# Questions at the Interface: A Minibinder on a Sphingomonas Protein

## The target and its site

What is the target? It is a cytoplasmic protein from an unclassified Sphingomonas, and the sequence shown may be only one domain of it. The binder is a small protein built from helices.

Target sequence: MSDGTPRAWTVADLAAALSTPDLADTLTAESVGPVDPVLHVRMHHHGDLAIFVSCSGEQIVVSTLLWPVDEQPDADAFNRFLLKAQKLVPLSNFAITEIDGRDYYELIGELSIESSLRLILLELTVLADNALSAAADLRAEFAA

Starting binder: MRRKTREEYREELRAARAAVEADPGALDDYVDLLHQYKVDLFAGVLDSPDPLAAWEEYRRALAEFGLSLREFARLYRRRQR

Where does the binder sit? It rests against target helices and the loops beside them. One patch runs along a target helix through F81, K84, K87 and L88 into the loop V89, P90 and L91. Another follows the helix bearing R118, L122, V126 and D129. The last lies near the target's C-terminal end, at A136, D137, L138, E141 and F142. The site is therefore greasy in the middle, with charges of both signs around it.

How are the answers reached? Structures and binding outcomes alike are computed, and nothing here has been measured. Each step applies its edits to the baseline, the best design so far, and a variant becomes the new baseline only if it is predicted to bind better.

## Binder helix 4 and the target's C-terminal end

May I ask whether the L69F + R70T variant is predicted to bind the target less or more avidly than the baseline?

Prediction: Less avidly, by a wide margin; the baseline stays. Both positions are on binder helix 4. L69 packs on target V89 and L138, while R70 forms a salt bridge with target D137 and hydrogen-bonds to the backbone of A136. F69 spreads over more of the target, including F94 and N130, but T70 only grazes D137. A likely reason is that threonine, short and uncharged, cannot replace arginine beside an acid.

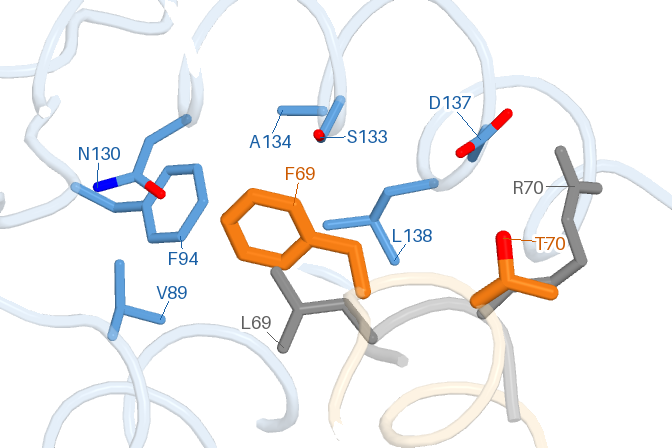
Close-up of L69F + R70T near target V89, L138 and D137, with the old side chains gray, the new ones orange and the target's residues blue. Dashes in these pictures mark polar contacts in a single prediction; some don't hold up in repeat predictions, and the text doesn't count them.

Does F42Y + R74H compromise predicted binding relative to the baseline?

Prediction: Yes, it compromises it, though not drastically, and neither edit is kept. F42, on binder helix 2, packs on target P90 and L91; Y42 keeps only L91. On helix 4, R74 packs on target E141, and H74 does the same while adding a hydrogen bond. The loss may come from tyrosine's hydroxyl, which brings polarity to a greasy spot.

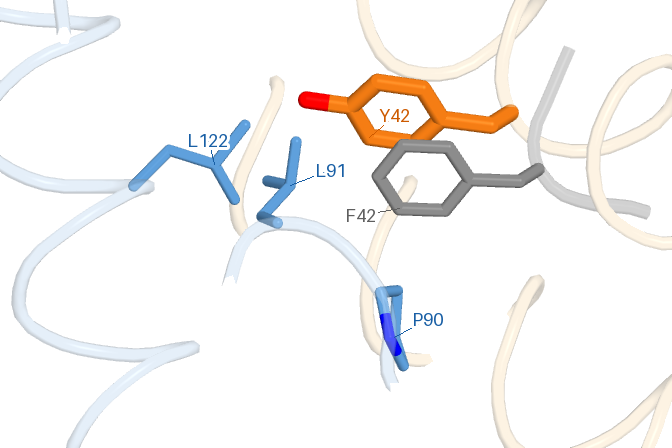
Close-up of F42Y beside target P90, L91 and L122.

Is the A73I + Y76F variant predicted to be worth pursuing for binding?

Prediction: No, it binds far worse, so the baseline is unchanged. Both residues are on binder helix 4. A73 packs on target F81 and E141; I73 touches F81, L138 and F142 instead. F76 keeps Y76's packing on target F81 and K84, but elsewhere the binder's L69 lets go of V89. Perhaps isoleucine is too bulky for the space alanine fills, though the loss of tyrosine's hydroxyl could also matter.

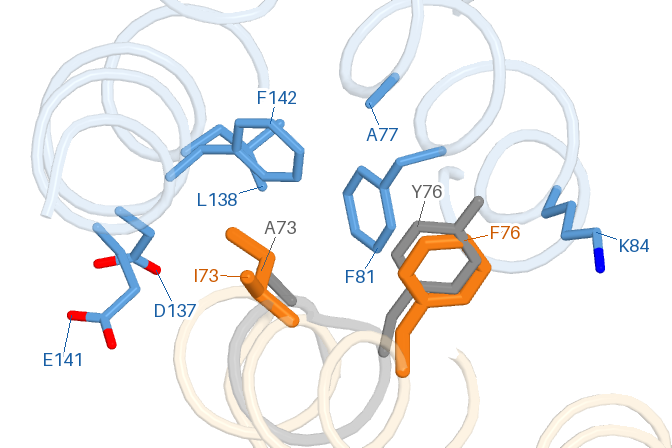
Close-up of A73I + Y76F near target F81, K84, L138, E141 and F142.

## The loop near R118, and helix 3

Does the S48P + R77Q variant outperform the baseline in predicted binding?

Prediction: No, it underperforms badly, and the baseline holds. In the loop before binder helix 3, the backbone of S48 hydrogen-bonds to target R118; P48 has no steady contact. Near the end of helix 4, R77 packs on target F142 and hydrogen-bonds to the backbone of E141, and Q77 loses both. The binder's V45 also leaves L122. Glutamine is shorter than arginine and uncharged, which may be part of the cost.

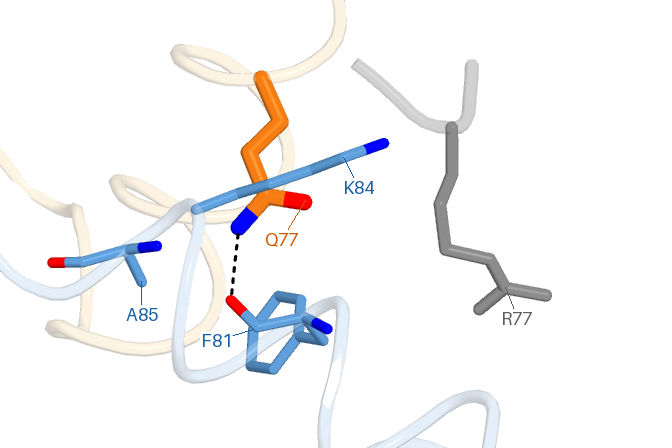
Close-up of R77Q near target F81, K84 and A85, with the old binder laid onto the new pose.

How is V45A + Y76W predicted to alter the way the binder recognises the target?

Prediction: Recognition worsens, plainly but not severely; the baseline stays as it is. V45, in the loop after binder helix 2, packs on target L122, and A45 does not. On helix 4, W76 keeps Y76's contacts with target F81 and K84 and adds F142. Binder K38 also shifts, from L88 towards P90 and the backbone of K87. With gains and losses mixed, the contacts do not explain the result.

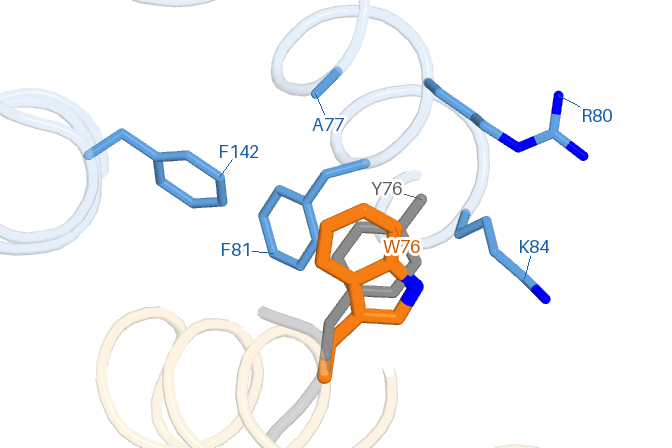
Close-up of Y76W beside target F81, K84 and F142.

Is the S48G + L52F variant predicted to bind the target less or more avidly than the baseline?

Prediction: Equally avidly, or nearly so, and neither edit is adopted. G48 loses the loop's backbone hydrogen bond to target R118. On binder helix 3, L52 packs on target L122 and T125, whereas F52 covers R118, L121 and L122. Meanwhile the binder's D50 gains a salt bridge with R118, and R59 stops packing on D129. The new contacts may simply offset the lost ones.

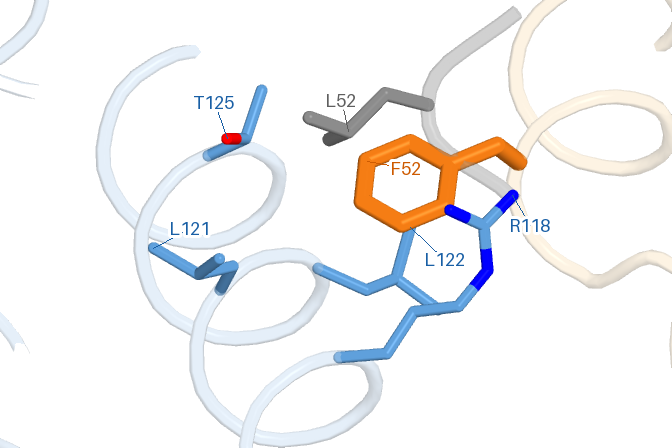
Close-up of L52F near target R118, L121, L122 and T125.

Does P51K + F72I compromise predicted binding relative to the baseline?

Prediction: No, it's a plain improvement, and both edits enter the baseline. At the start of binder helix 3, P51 packs on target L122; K51 reaches L119 as well. On helix 4, F72 packs on target F81, A85 and L88, while I72 keeps only L88, which the binder's L69 now touches too. Lysine's long chain may help by covering the leucines, but the contacts do not show why less packing at position 72 is tolerated.

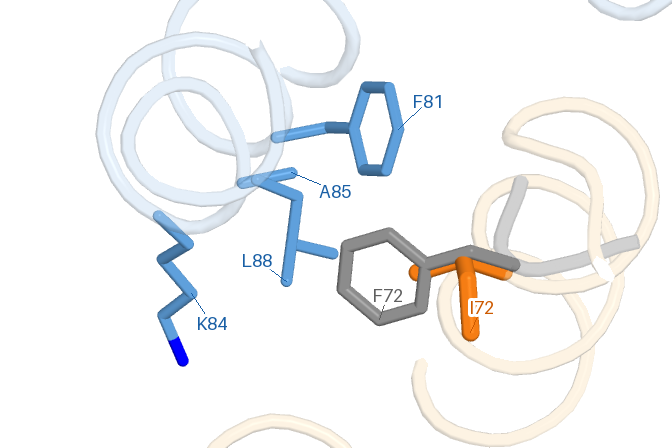
Close-up of F72I beside target F81, K84, A85 and L88.

Is the V31I + W55Y variant predicted to be worth pursuing for binding?

Prediction: Yes, it binds better, and both edits join P51K + F72I in the baseline. On binder helix 2, I31 packs on target L88 just as V31 does. On helix 3, Y55 gives up W55's contact with L122 but keeps P90, V126 and D129, including the hydrogen bond to D129. Binder Y58 gains a hydrogen bond to the backbone of L88, and K38 moves to P90 and the backbone of K87. Tyrosine plausibly suits the spot by being smaller while still aromatic and polar.

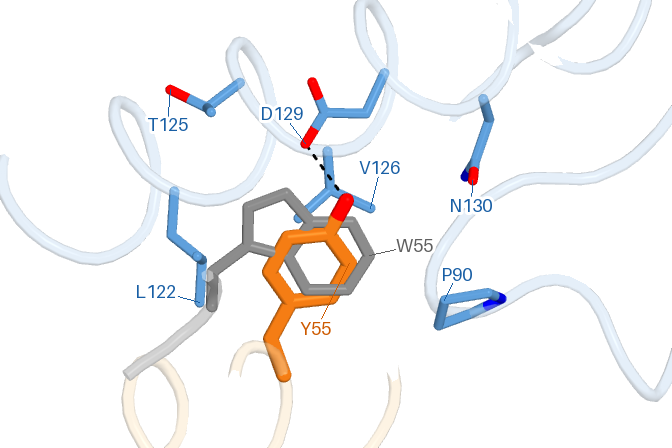
Close-up of W55Y near target P90, L122, V126 and D129.

## The F81 patch, and the rim at R118 and E141

Does the S48A + Y76A variant outperform the baseline in predicted binding?

Prediction: No, it falls far short, and the baseline is untouched. In the present baseline the loop residue S48 has no steady target contact, and A48 has none either. On binder helix 4, A76 still meets target F81 but loses K84. Further off, the binder's L52 leaves L122 and R70 loses its salt bridge with E141. Alanine is probably too small to fill tyrosine's place.

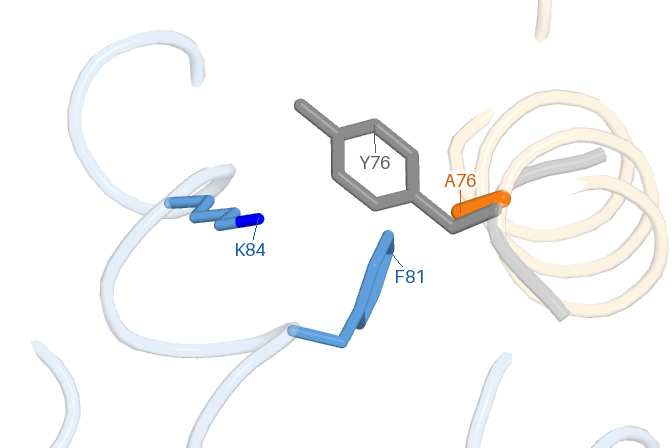
Close-up of Y76A beside target F81 and K84.

How is L69E + A73G predicted to alter the way the binder recognises the target?

Prediction: Recognition worsens greatly, so neither edit is kept. On binder helix 4, L69 packs on target L138 and A73 on target F81. For the variant, the model settles on no trustworthy placement, so new contacts cannot be read for E69 or G73. A charged glutamate in place of a greasy leucine beside L138 is a plausible culprit, but the glycine may contribute.

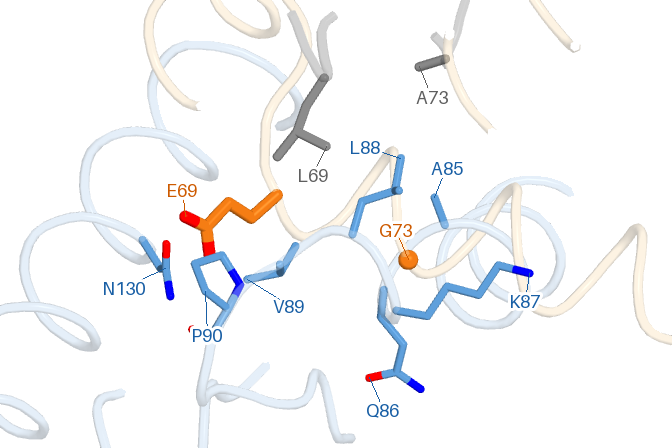
Close-up of L69E + A73G near target L88, V89, P90 and N130, with the variant laid onto the earlier design's pose.

Is the P49S + Y58F variant predicted to bind the target less or more avidly than the baseline?

Prediction: Less avidly, by a large amount; the baseline remains. P49, in the loop before binder helix 3, has no steady target contact, nor does S49. On helix 3, Y58 packs on target P90 and hydrogen-bonds to the backbone of L88. F58 keeps the packing but not the bond. Losing the hydroxyl is the likeliest visible cause, though P49S cannot be ruled out.

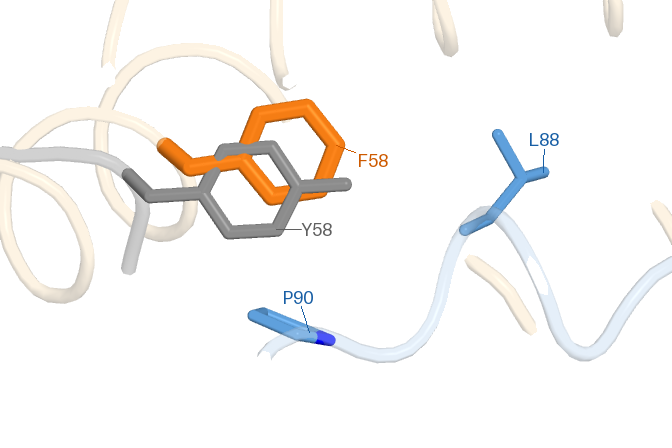
Close-up of Y58F beside target L88 and P90.

Does D50I + R74V compromise predicted binding relative to the baseline?

Prediction: Yes, severely, and the baseline is retained. In the loop, D50 packs on target R118 and forms a salt bridge with it; I50 has no steady contact. On binder helix 4, R74 packs on target E141 and pairs with its charge, whereas V74 only packs. The binder's D28 gains a salt bridge with K84, but F42 leaves P90 and L52 leaves L122. Both edits put an uncharged side chain opposite a charge, which probably hurts.

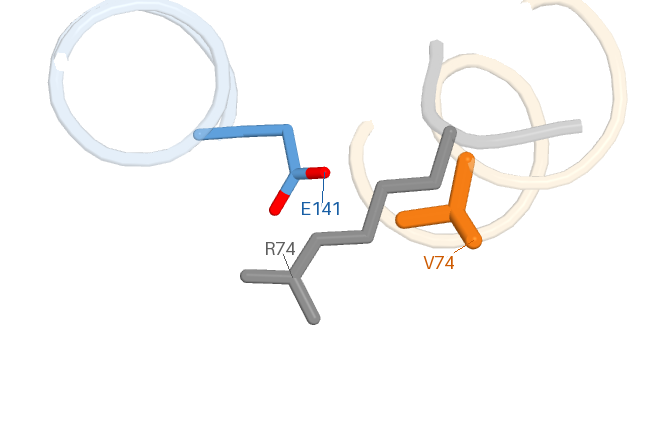
Close-up of R74V beside target E141.

## Helix 3 at D129, helix 4 at D137

Is the Y55T + L69A variant predicted to be worth pursuing for binding?

Prediction: No, it binds much worse, and the baseline does not change. On binder helix 3, Y55 packs on target P90, V126 and D129 and hydrogen-bonds to D129; T55 merely brushes L91 and V126. On helix 4, A69 has only a faint hold on L138 and D137, where L69 packs firmly on L138. The binder's R70 also loses its salt bridge with D137. Both new side chains are smaller, and probably leave greasy surface uncovered.

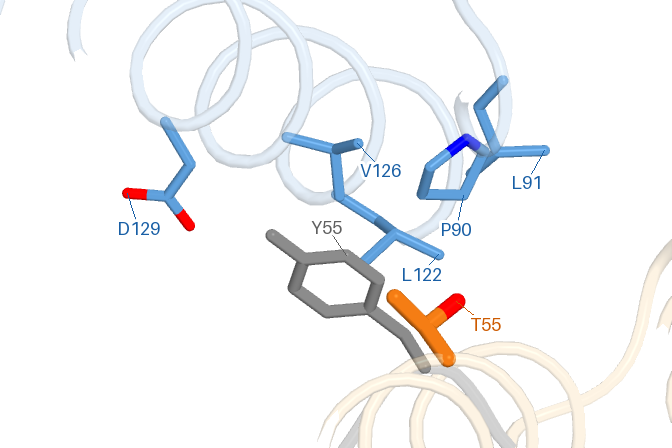
Close-up of Y55T near target P90, L91, V126 and D129.

Does the Y55F + R70L variant outperform the baseline in predicted binding?

Prediction: No, it underperforms by a wide margin, so neither edit carries forward. F55 still packs on target P90 and V126 but loses D129. On binder helix 4, R70 has salt bridges with target D137 and E141 and a hydrogen bond to the backbone of A136; L70 only packs on the two acids. The binder's R77 also loses its salt bridge with D74. Leucine has no charge to offer those acids, a likely part of the loss alongside the missing hydroxyl at position 55.

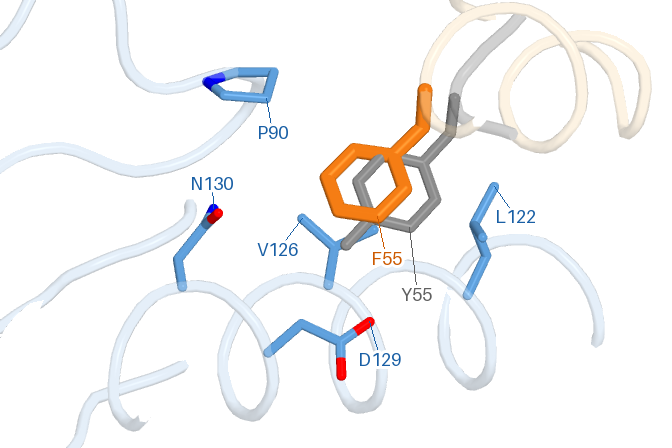
Close-up of Y55F near target P90, V126 and D129.

## Helix 2, and the charged side of helix 4

How is H35R + R77K predicted to alter the way the binder recognises the target?

Prediction: Recognition worsens, to a moderate degree, and the baseline stands. On binder helix 2, R35 packs on target K87 as H35 does. On helix 4, R77 forms a salt bridge with target D74, packs on F142 and hydrogen-bonds to its backbone. K77 keeps the F142 packing but swaps the rest for a hydrogen bond to the backbone of E141. One plausible cost is repulsion between R35 and K87, both positive.

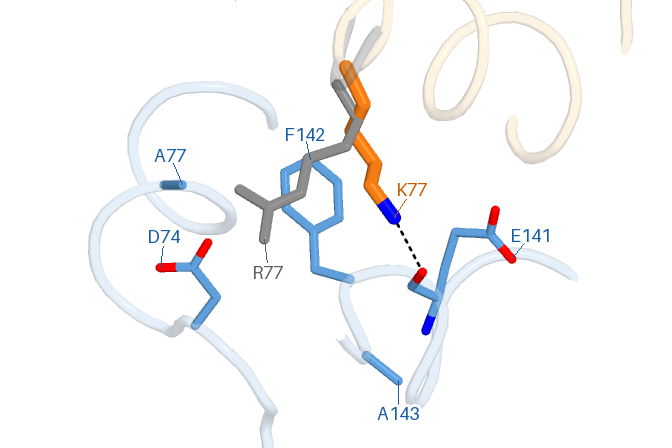
Close-up of R77K near target D74, E141 and F142.

Is the I31G + Y76L variant predicted to bind the target less or more avidly than the baseline?

Prediction: Less avidly, by a large margin; the baseline is kept. G31, on binder helix 2, hardly meets target L88, where I31 packs well. L76, on helix 4, keeps target F81 and K84 and adds A85. The whole pose shifts: the binder's L34 leaves L88 and H35 leaves K87, while L27 moves onto L88. Glycine has no side chain to cover L88, which may explain part of the drop.

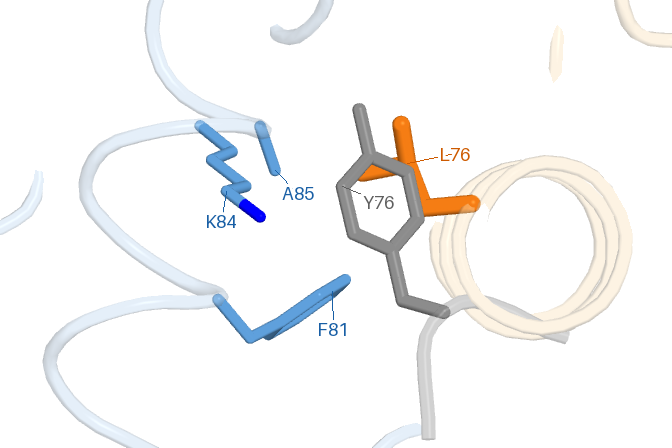
Close-up of Y76L beside target F81, K84 and A85.

Does R70I + R74K compromise predicted binding relative to the baseline?

Prediction: Yes, heavily, and neither edit is taken up. On binder helix 4, K74 keeps both the packing and the salt bridge that R74 has with target E141. I70 packs on target D137, L138 and E141, but the salt bridges and the hydrogen bond to the backbone of A136 disappear. The binder's L69 also leaves L138. The visible loss is mostly at position 70, where uncharged isoleucine probably serves the acids poorly.

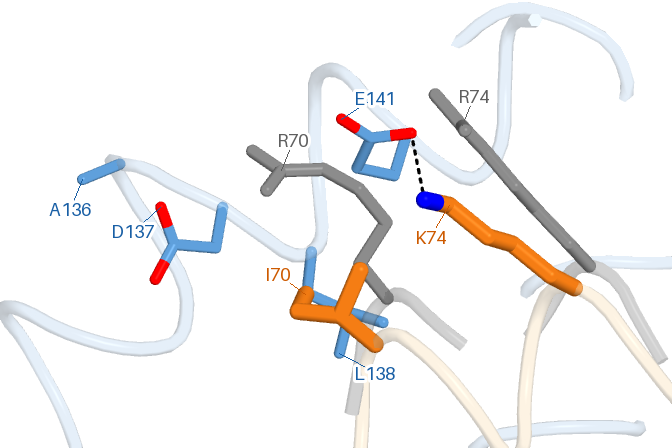
Close-up of R70I + R74K near target A136, D137, L138 and E141.

Is the K38Q + R70M variant predicted to be worth pursuing for binding?

Prediction: No, it binds far worse, leaving the baseline in place. On binder helix 2, K38 packs on target P90 and hydrogen-bonds to the backbone of K87; Q38 turns to L88 and its backbone instead. M70 packs on target D137 and E141 without R70's salt bridges or its hydrogen bond at A136. The binder's Y58 loses its bond to the backbone of L88. Methionine's lack of charge is a probable factor, but Q38 may share the blame.

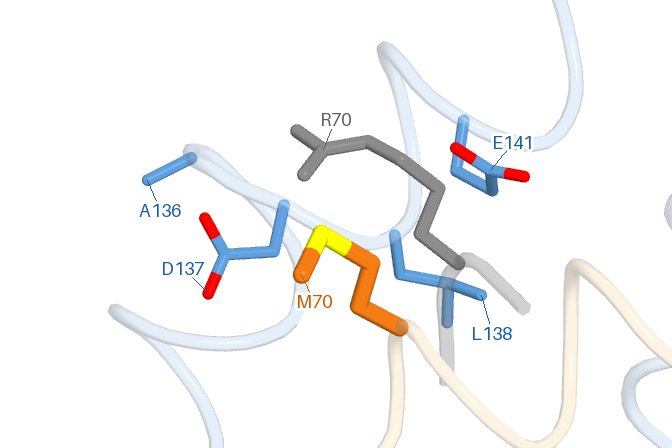
Close-up of R70M near target A136, D137, L138 and E141.

Does the K38Y + Q80T variant outperform the baseline in predicted binding?

Prediction: No, it underperforms, though less drastically, and the baseline stays. Y38 packs on target L88 but has neither K38's hydrogen bond to the backbone of K87 nor its packing on P90. Near the end of binder helix 4, Q80 and T80 both lack steady target contact. The binder's R77 also loses its salt bridge with D74. Swapping lysine for a bulky aromatic is the likelier source of the loss.

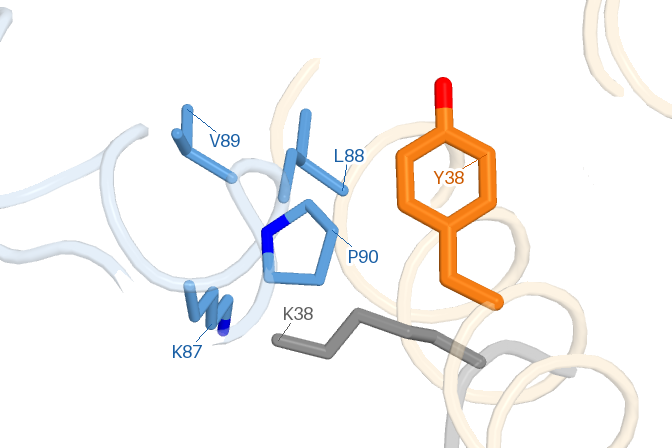
Close-up of K38Y beside target K87, L88, V89 and P90.

## The assembled interface

Which design comes out best? It is the baseline carrying P51K, F72I, V31I and W55Y, predicted to bind far better than the starting design, with a confidently modelled interface.

Final design: MRRKTREEYREELRAARAAVEADPGALDDYIDLLHQYKVDLFAGVLDSPDKLAAYEEYRRALAEFGLSLREIARLYRRRQR

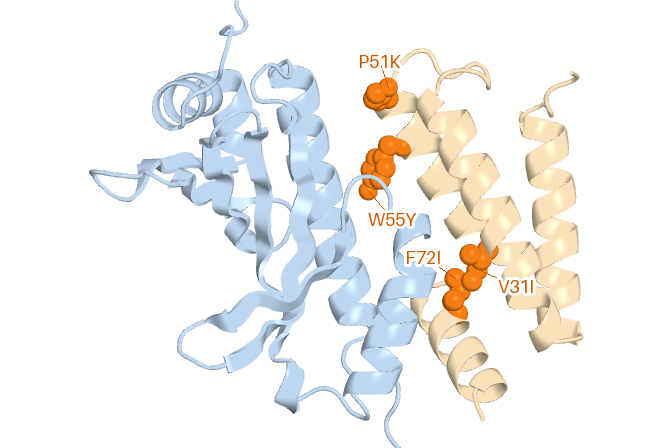
The whole final complex, with the target pale blue, the binder pale orange, and the side chains that differ from the start shown as orange spheres.

## What this target wants from a binder

Which positions carry the interface, and with what side chains? The predictions favor arginine at binder position 70, facing target D137 and E141. Threonine, leucine, isoleucine and methionine there all come with large predicted losses, though always beside another edit. Arginine at 77, near D74 and F142, also looks preferable to glutamine or lysine. At 74 a positive charge suits E141, and D50 answers R118.

What belongs in the greasy middle? The predictions favor tyrosine at 55 and 58, aromatic enough to pack on P90 and polar enough to hydrogen-bond, and tyrosine at 76 over F81 and K84. They also favor isoleucine at 31 and leucine at 69, with small alanine at 73, where both isoleucine and glycine accompany large losses. Lysine at 38 does better than glutamine or tyrosine, and K51 and I72 arrive together in an improvement, so their separate merits are unknown.

What is best avoided? The predictions argue against uncharged side chains opposite the target's acids, extra positive charge near K87, and shrinking the residues that cover L88, P90 or L138. More contact is no guarantee either: F69 and W76 both touch more of the target in variants predicted to bind worse. Because every step pairs its edits, these lessons are leads to test one edit at a time.